The target is a bacterial protein containing a GyrI-like small molecule binding domain. Its site combines a helical surface rich in aromatic residues and lysines with loops carrying both acidic and basic side chains.

Target sequence: MDKIDFKKKLSTLYSAPKGSFALLDVPVMKFVKIDGKGDPNRDPAYKRAVEWLYSASYAMKFATRAKSGKDYVVPPLEGLWWADNPDDFVERRKHLWQWTMMIMVPDFVERSLYEAALAKSRDKLGEPPVSLRLEPLDEGRCLQTLHIGSYDDEGPTLARLHNEIMPKKGMTFAGPHHEIYLSDPRKTSPEKLKTILRQPVRSAG

Starting design, a 79-residue minibinder: PFEFKLSPKQEKAFEILMRAKEETKGLSEEERRERIREAAEEVMLFFDAAAGIENVEEFYDEVKDLDEDELSNLLYIFS

Structure prediction before any mutation:
Amino acid sequence: MDKIDFKKKLSTLYSAPKGSFALLDVPVMKFVKIDGKGDPNRDPAYKRAVEWLYSASYAMKFATRAKSGKDYVVPPLEGLWWADNPDDFVERRKHLWQWTMMIMVPDFVERSLYEAALAKSRDKLGEPPVSLRLEPLDEGRCLQTLHIGSYDDEGPTLARLHNEIMPKKGMTFAGPHHEIYLSDPRKTSPEKLKTILRQPVRSAG
Amino acid sequence: PFEFKLSPKQEKAFEILMRAKEETKGLSEEERRERIREAAEEVMLFFDAAAGIENVEEFYDEVKDLDEDELSNLLYIFS
Repeated sequence: MDKIDFKKKLSTLYSAPKGSFALLDVPVMKFVKIDGKGDPNRDPAYKRAVEWLYSASYAMKFATRAKSGKDYVVPPLEGLWWADNPDDFVERRKHLWQWTMMIMVPDFVERSLYEAALAKSRDKLGEPPVSLRLEPLDEGRCLQTLHIGSYDDEGPTLARLHNEIMPKKGMTFAGPHHEIYLSDPRKTSPEKLKTILRQPVRSAG
Repeated sequence: PFEFKLSPKQEKAFEILMRAKEETKGLSEEERRERIREAAEEVMLFFDAAAGIENVEEFYDEVKDLDEDELSNLLYIFS
């Protein structure tokens, strides 16, 4: 059975130009999600969230393969990021950040398989974070770019997006900052990390 | 967004599997299968069974087409 690789099948969602911004329409996509607050490098809740997301995602993948014969490569980790005061996000006051960590779940994975996956993951990991859920995300029109480098070096790229590119195109914010992590920071050095930076946008008027 | 590291077992597993995948570049499917199967068997000796992987053939099927980052992420399911 061939595995579906969504990075290839949905390549416009999982690739982006370096040094420029692509405009795209992001379809409604389903995600397993967990919410949190605080600095991801200091808060055990972030590590627990990522562990739960992968456990649930692989359990869903295996259950889907067993039930229907359909199989796929588990998609990359993604995150939504914001702060109540936008200055705290821009100034990287990480203890004030809010986040949703998430992994895409294909449409053909049934809710019953998600619920079975949770039961299996609970046997290994105990009780899940209370916000764990499977739900859609509708981002619509977005701008996105490929960032190569540390997460802390994203600032200049985001400043250009917000202060140059979006105004030039007559666009404003329509949702939280979104990142797609193409590299695992546990093995990839900061200067080589690849991250898609995505911003939902709408006409400014 | 985090600085966590692979555990020593996870790092060893990553190295074993990546070496097998690199060593079999350009070889036949059967030769790739045999070498990666041996690597998978070695890794399975020092982990409890992962959910949904019951034998070396299934583990080979999971790892054979993964890139480095996907392989690293798979290791979240090994304790």

All structures and binding outcomes here are computed, with no experiment behind them. Initially, the binder's N-terminal loop reaches target Y46, Y151 and Y181, while its helix 3 meets target K61 and F62. Helix 4 lies against target Y54 and Y58 and the loop from S183 to K187. The baseline is the best design so far.

## Candidate 1: P1M

P1M, at the binder's N-terminus, leaves predicted affinity essentially unchanged. Methionine rests against target W81, Y151 and Y181 as proline does, so this aromatic cluster appears to accept either nonpolar side chain. A backbone hydrogen bond to target Y46 forms, while binder D61 loses its salt bridge to target R65. The baseline stays.

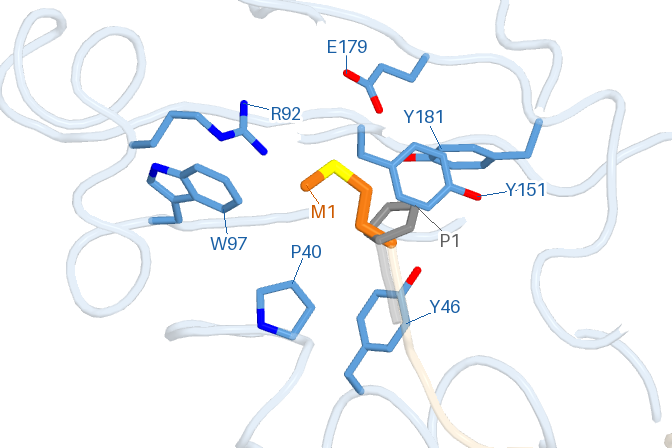
P1M near target Y46, Y151 and Y181, with the old side chain gray, the new one orange and target residues blue. Dashes in these pictures mark polar contacts in a single prediction; a bond that most other predictions lack is treated as absent in the text.

## Candidate 2: P1S and E62H

Together, P1S and E62H are predicted to impair binding severely. In the baseline, P1 meets the aromatic cluster, and E62 in helix 3 pairs with target K61 and touches target F62. The candidate cannot be placed reliably and is dropped. Lost nonpolar surface or lost negative charge could be responsible.

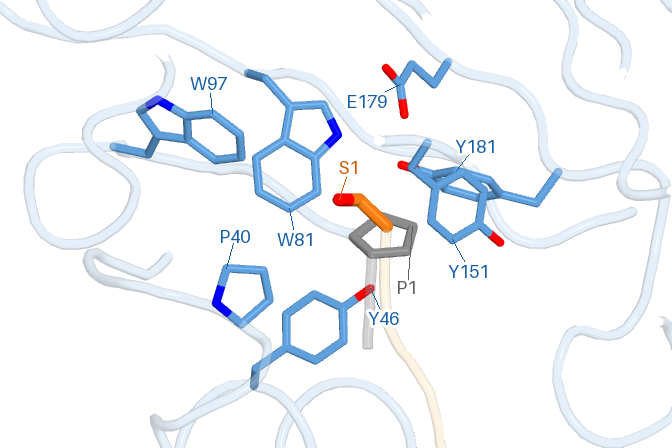
P1S beside target W81, Y151 and Y181.

## Candidate 3: S72N

S72N, in helix 4, brings a large predicted loss. Asparagine still touches target D184 and K187 and keeps the backbone hydrogen bond to target R186, but serine's hydrogen bond to D184 disappears. The short hydroxyl probably meets that carboxylate at a geometry the longer amide cannot match. Serine is retained.

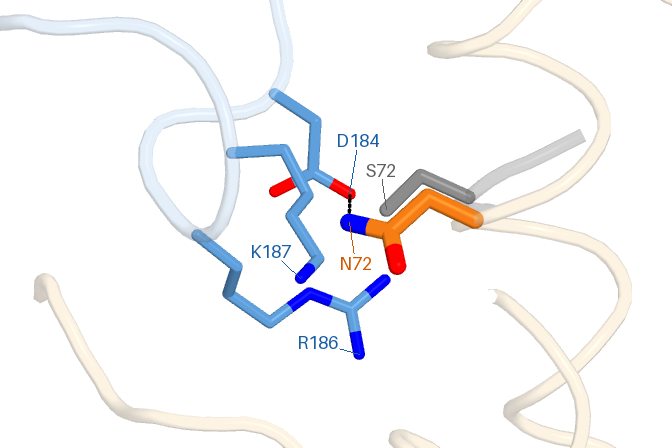
S72N with target D184, R186 and K187.

## Candidate 4: F14W

With F14W in helix 1, predicted affinity holds steady. Either ring lies against target K187, and the larger indole finds no new partner. Binder D61 loses its salt bridge to target R65, and the edit is not kept.

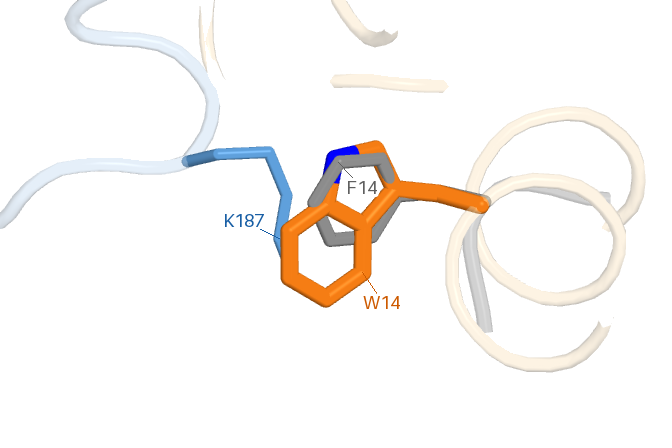
F14W next to target K187.

## Candidate 5: E62K and E70I

Predicted affinity decreases sharply with E62K and E70I. The baseline's E62 and E70, in helices 3 and 4, form salt bridges with target K61 and K7 respectively, although they also sit near target acids D71 and D5. No dependable pose emerges, and the pair is discarded. Attraction to the lysines plausibly matters more than relief from the nearby acids, but the edits cannot be judged separately.

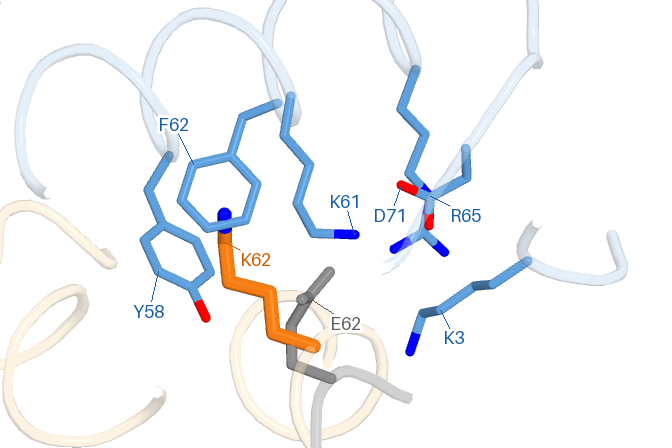
E62K laid onto the earlier design's pose, near target K61, F62, R65 and D71.

## Candidate 6: P1A and F78S

Combining P1A with F78S gives much lower predicted affinity. Alanine keeps target Y151 and gains a backbone hydrogen bond to target Y46, but gives up W81 and Y181. Binder position 78, in the C-terminal loop, only grazes target K124 before and after. Elsewhere, binder L6 and S72 lose contacts with target R186, and S72 is less snug against target D184. A looser hold on that loop may contribute, whichever edit causes it. Neither is kept.

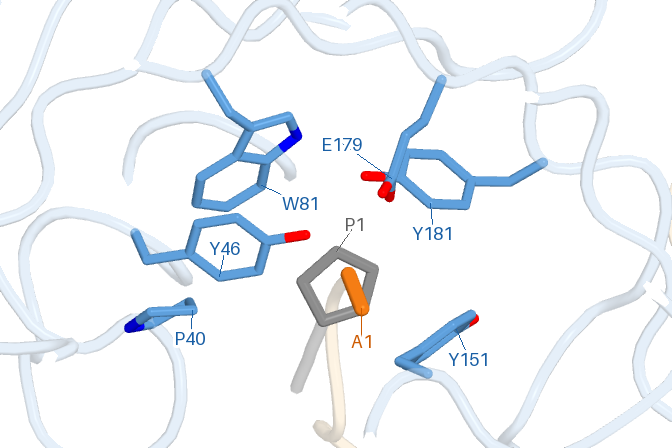
P1A among target Y46, W81, Y151 and Y181.

## Candidate 7: Y76I

Y76I, in helix 4, makes little difference to predicted affinity. Tyrosine contacts target V50, E51, Y54 and R186, hydrogen bonding to the last. Isoleucine loses V50 and the hydrogen bond but preserves the rest, while binder I77 trades target F62 for Y54. The phenol therefore seems dispensable, though the baseline stands.

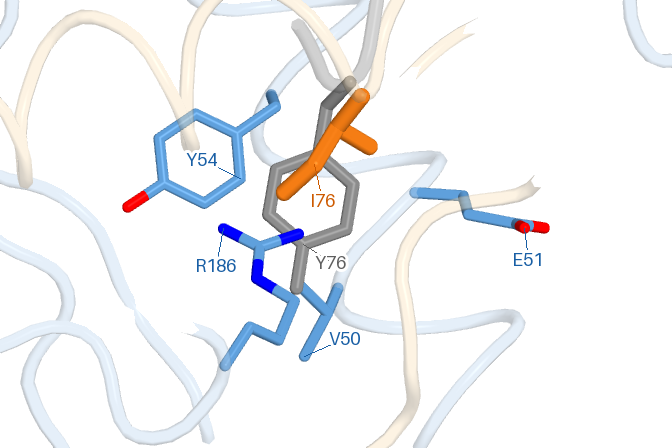
Y76I with target V50, E51, Y54 and R186.

## Candidate 8: L6M

L6M, in the N-terminal loop, is predicted to improve binding. Both side chains lie against target R186, but unbranched, flexible methionine may follow the long arginine more closely. Binder F2 also gains a backbone hydrogen bond to target N41, suggesting a small adjustment of the loop. This candidate becomes the baseline.

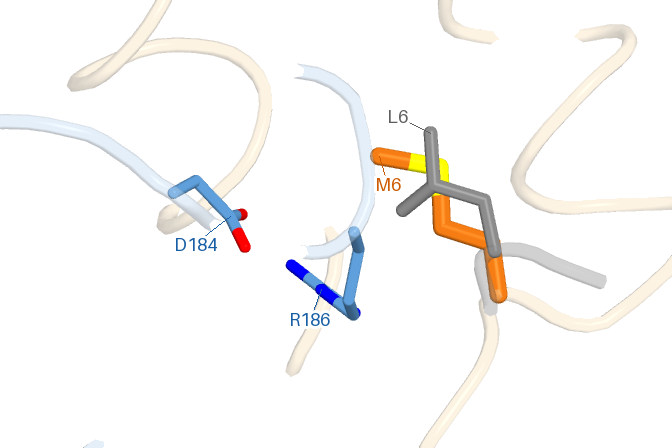
L6M beside target D184 and R186.

## Candidate 9: F78H

Predicted affinity is lower with F78H. Neither residue has a lasting target contact, so direct interactions do not explain the result. Elsewhere, binder A51 gains contact with target Y58 and A59, binder K64 approaches the like-charged target K3, and binder F2 loses its hydrogen bond to target N41. The more polar ring may alter how the binder settles. Phenylalanine stays.

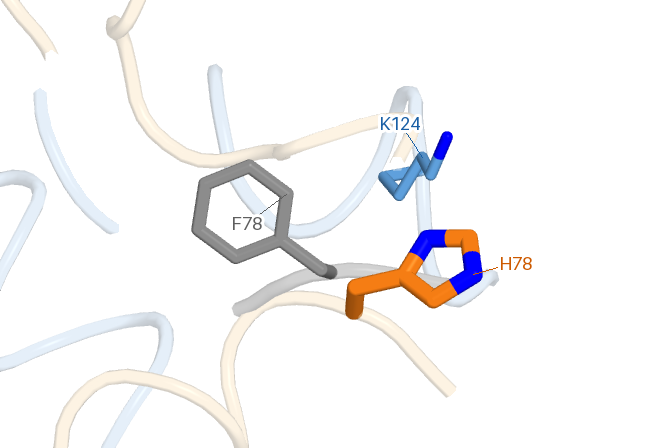
F78H with target K124.

## Candidate 10: E3Q

E3Q, in the N-terminal loop, yields no clear predicted gain or loss. The hydrogen bond to target N41 persists, as suits an interaction made through the backbone. Glutamine adds contact with target P185, while binder D61 loses its salt bridge to target R65. The charge at binder position 3 appears unimportant, and the baseline is unchanged.

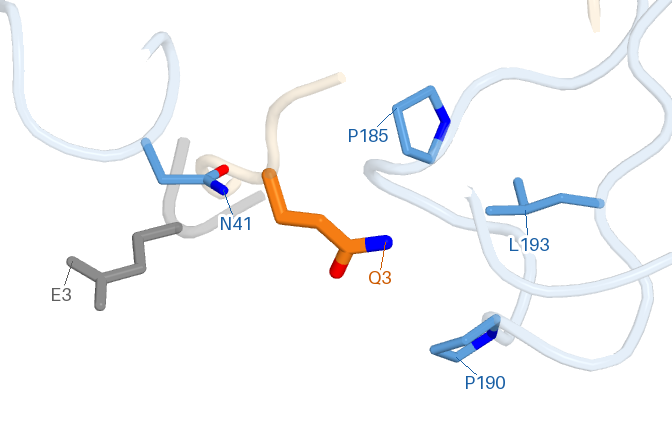
E3Q near target N41 and P185.

## Candidate 11: D69Q and L74K

A large predicted loss follows D69Q and L74K, both in helix 4. Aspartate forms a salt bridge with target K187 and a hydrogen bond to the backbone of target D184, whereas glutamine merely touches target L182 and S183. Binder E11 pairs with K187 instead, and binder F2 loses contacts with target N41 and P185. Lysine keeps leucine's contact with target Y58 but brings charge to an aromatic surface. Either edit could be costly, and both are dropped.

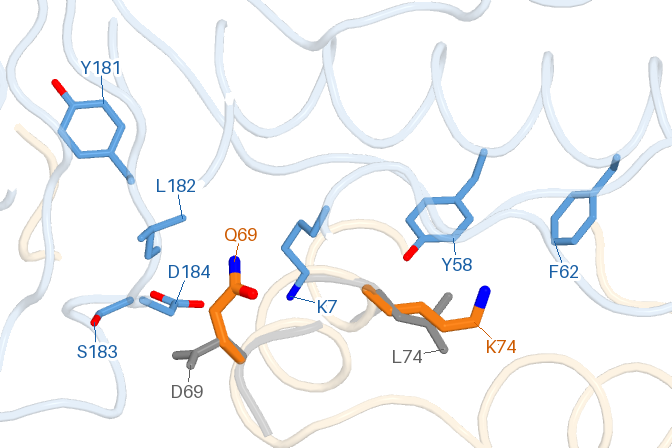
D69Q and L74K with target Y58, L182, S183 and D184.

## Candidate 12: A51G and Y76R

Predicted affinity increases with A51G and Y76R. Arginine stays against target Y54 and R186 and adds a salt bridge to target D184. That pairing may outweigh the like charge of R186 and the loss of tyrosine's hydrogen bond and its contacts with target V50 and E51. Glycine, in a binder loop, only brushes target F62 and K124, much as alanine brushes F62. Target N41 now touches binder F2 and loses its hydrogen bond to binder E3. Neither edit is tested alone, and both join L6M in the baseline.

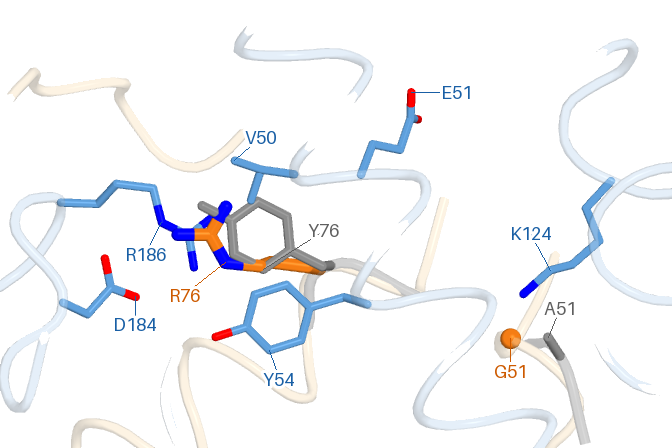
Y76R and A51G with target Y54, K124, D184 and R186.

## Candidate 13: P1M and E3Q

Pairing P1M with E3Q leaves predicted affinity level, as each does separately on earlier baselines. Methionine retains target Y151 and Y181 and adds packing and a backbone hydrogen bond with target Y46. Glutamine rests on target N41, whereas glutamate only skims target P185. Added contacts need not raise predicted affinity, and the pair is not adopted.

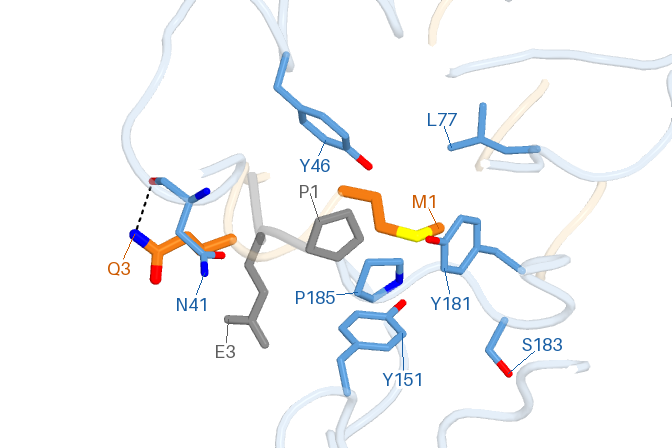
P1M and E3Q near target N41, Y46, Y151 and Y181, with the old binder laid onto the new pose.

## Candidate 14: P1N

P1N has no appreciable effect on predicted affinity. Asparagine keeps target Y151 but loses Y181, suggesting that this baseline does not depend on a nonpolar first residue. Proline remains.

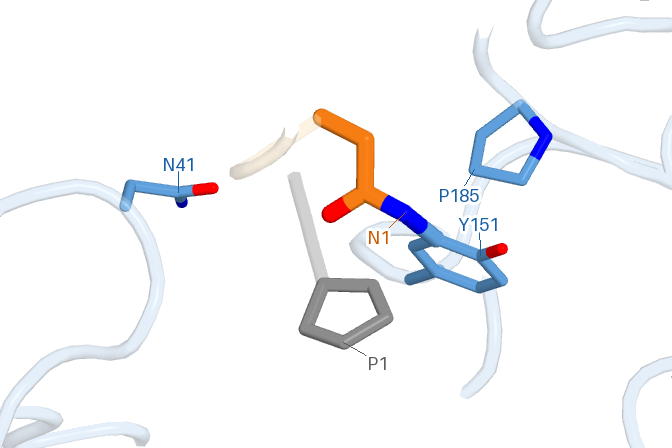
P1N near target N41, Y151 and P185, with the old binder laid onto the new pose.

## Candidate 15: I53F and E70A

I53F and E70A together are predicted to impair binding. Binder loop position 53 contacts target F62 with either side chain. Alanine at 70 escapes the like charge of target D5, but forfeits the salt bridge to target K7 and most contact with target V73. Binder E62 also loses target F62 and R65, while binder D61 pairs with target K3 and nears the acidic target D71. Disrupted charge pairing is a plausible cause, although the bulkier ring may contribute. The baseline stays.

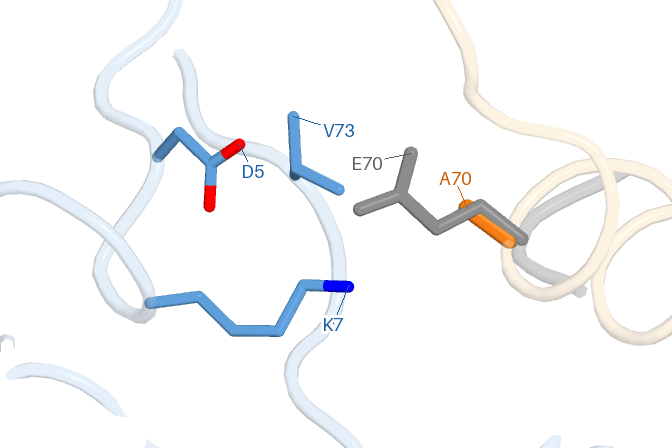
E70A with target D5, K7 and V73.

## What the target favors

The best design carries L6M, A51G and Y76R. Its predicted affinity is much higher than the starting design's, and its interface is modelled with confidence.

Final sequence: PFEFKMSPKQEKAFEILMRAKEETKGLSEEERRERIREAAEEVMLFFDAAGGIENVEEFYDEVKDLDEDELSNLLRIFS

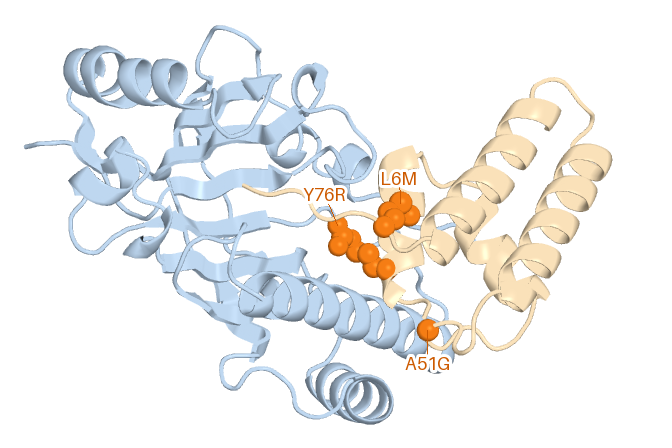
The final complex, with the target pale blue, the binder pale orange and side chains that differ from the start as orange spheres.

The predictions favor a binder that holds the target's S183 to K187 loop with an acid at 69, a small hydroxyl at 72 and methionine at 6. Arginine at 76, reaching target D184, is favored in combination with glycine at 51. Nonpolar binder residues I53, L74 and I77 cover target Y58 and F62, binder N73 hydrogen bonds to target Y54, and glutamates at 62 and 70 pair with target K61, R65 and K7.

Binder positions 1, 3 and 14 tolerate some variation without predicted gain. The clearest edits to avoid are S72N and F78H. On the less direct evidence of paired edits, the predictions also disfavor removing the acids at 62, 69 and 70, placing a charge at 74, or shrinking residues 1 and 78 together.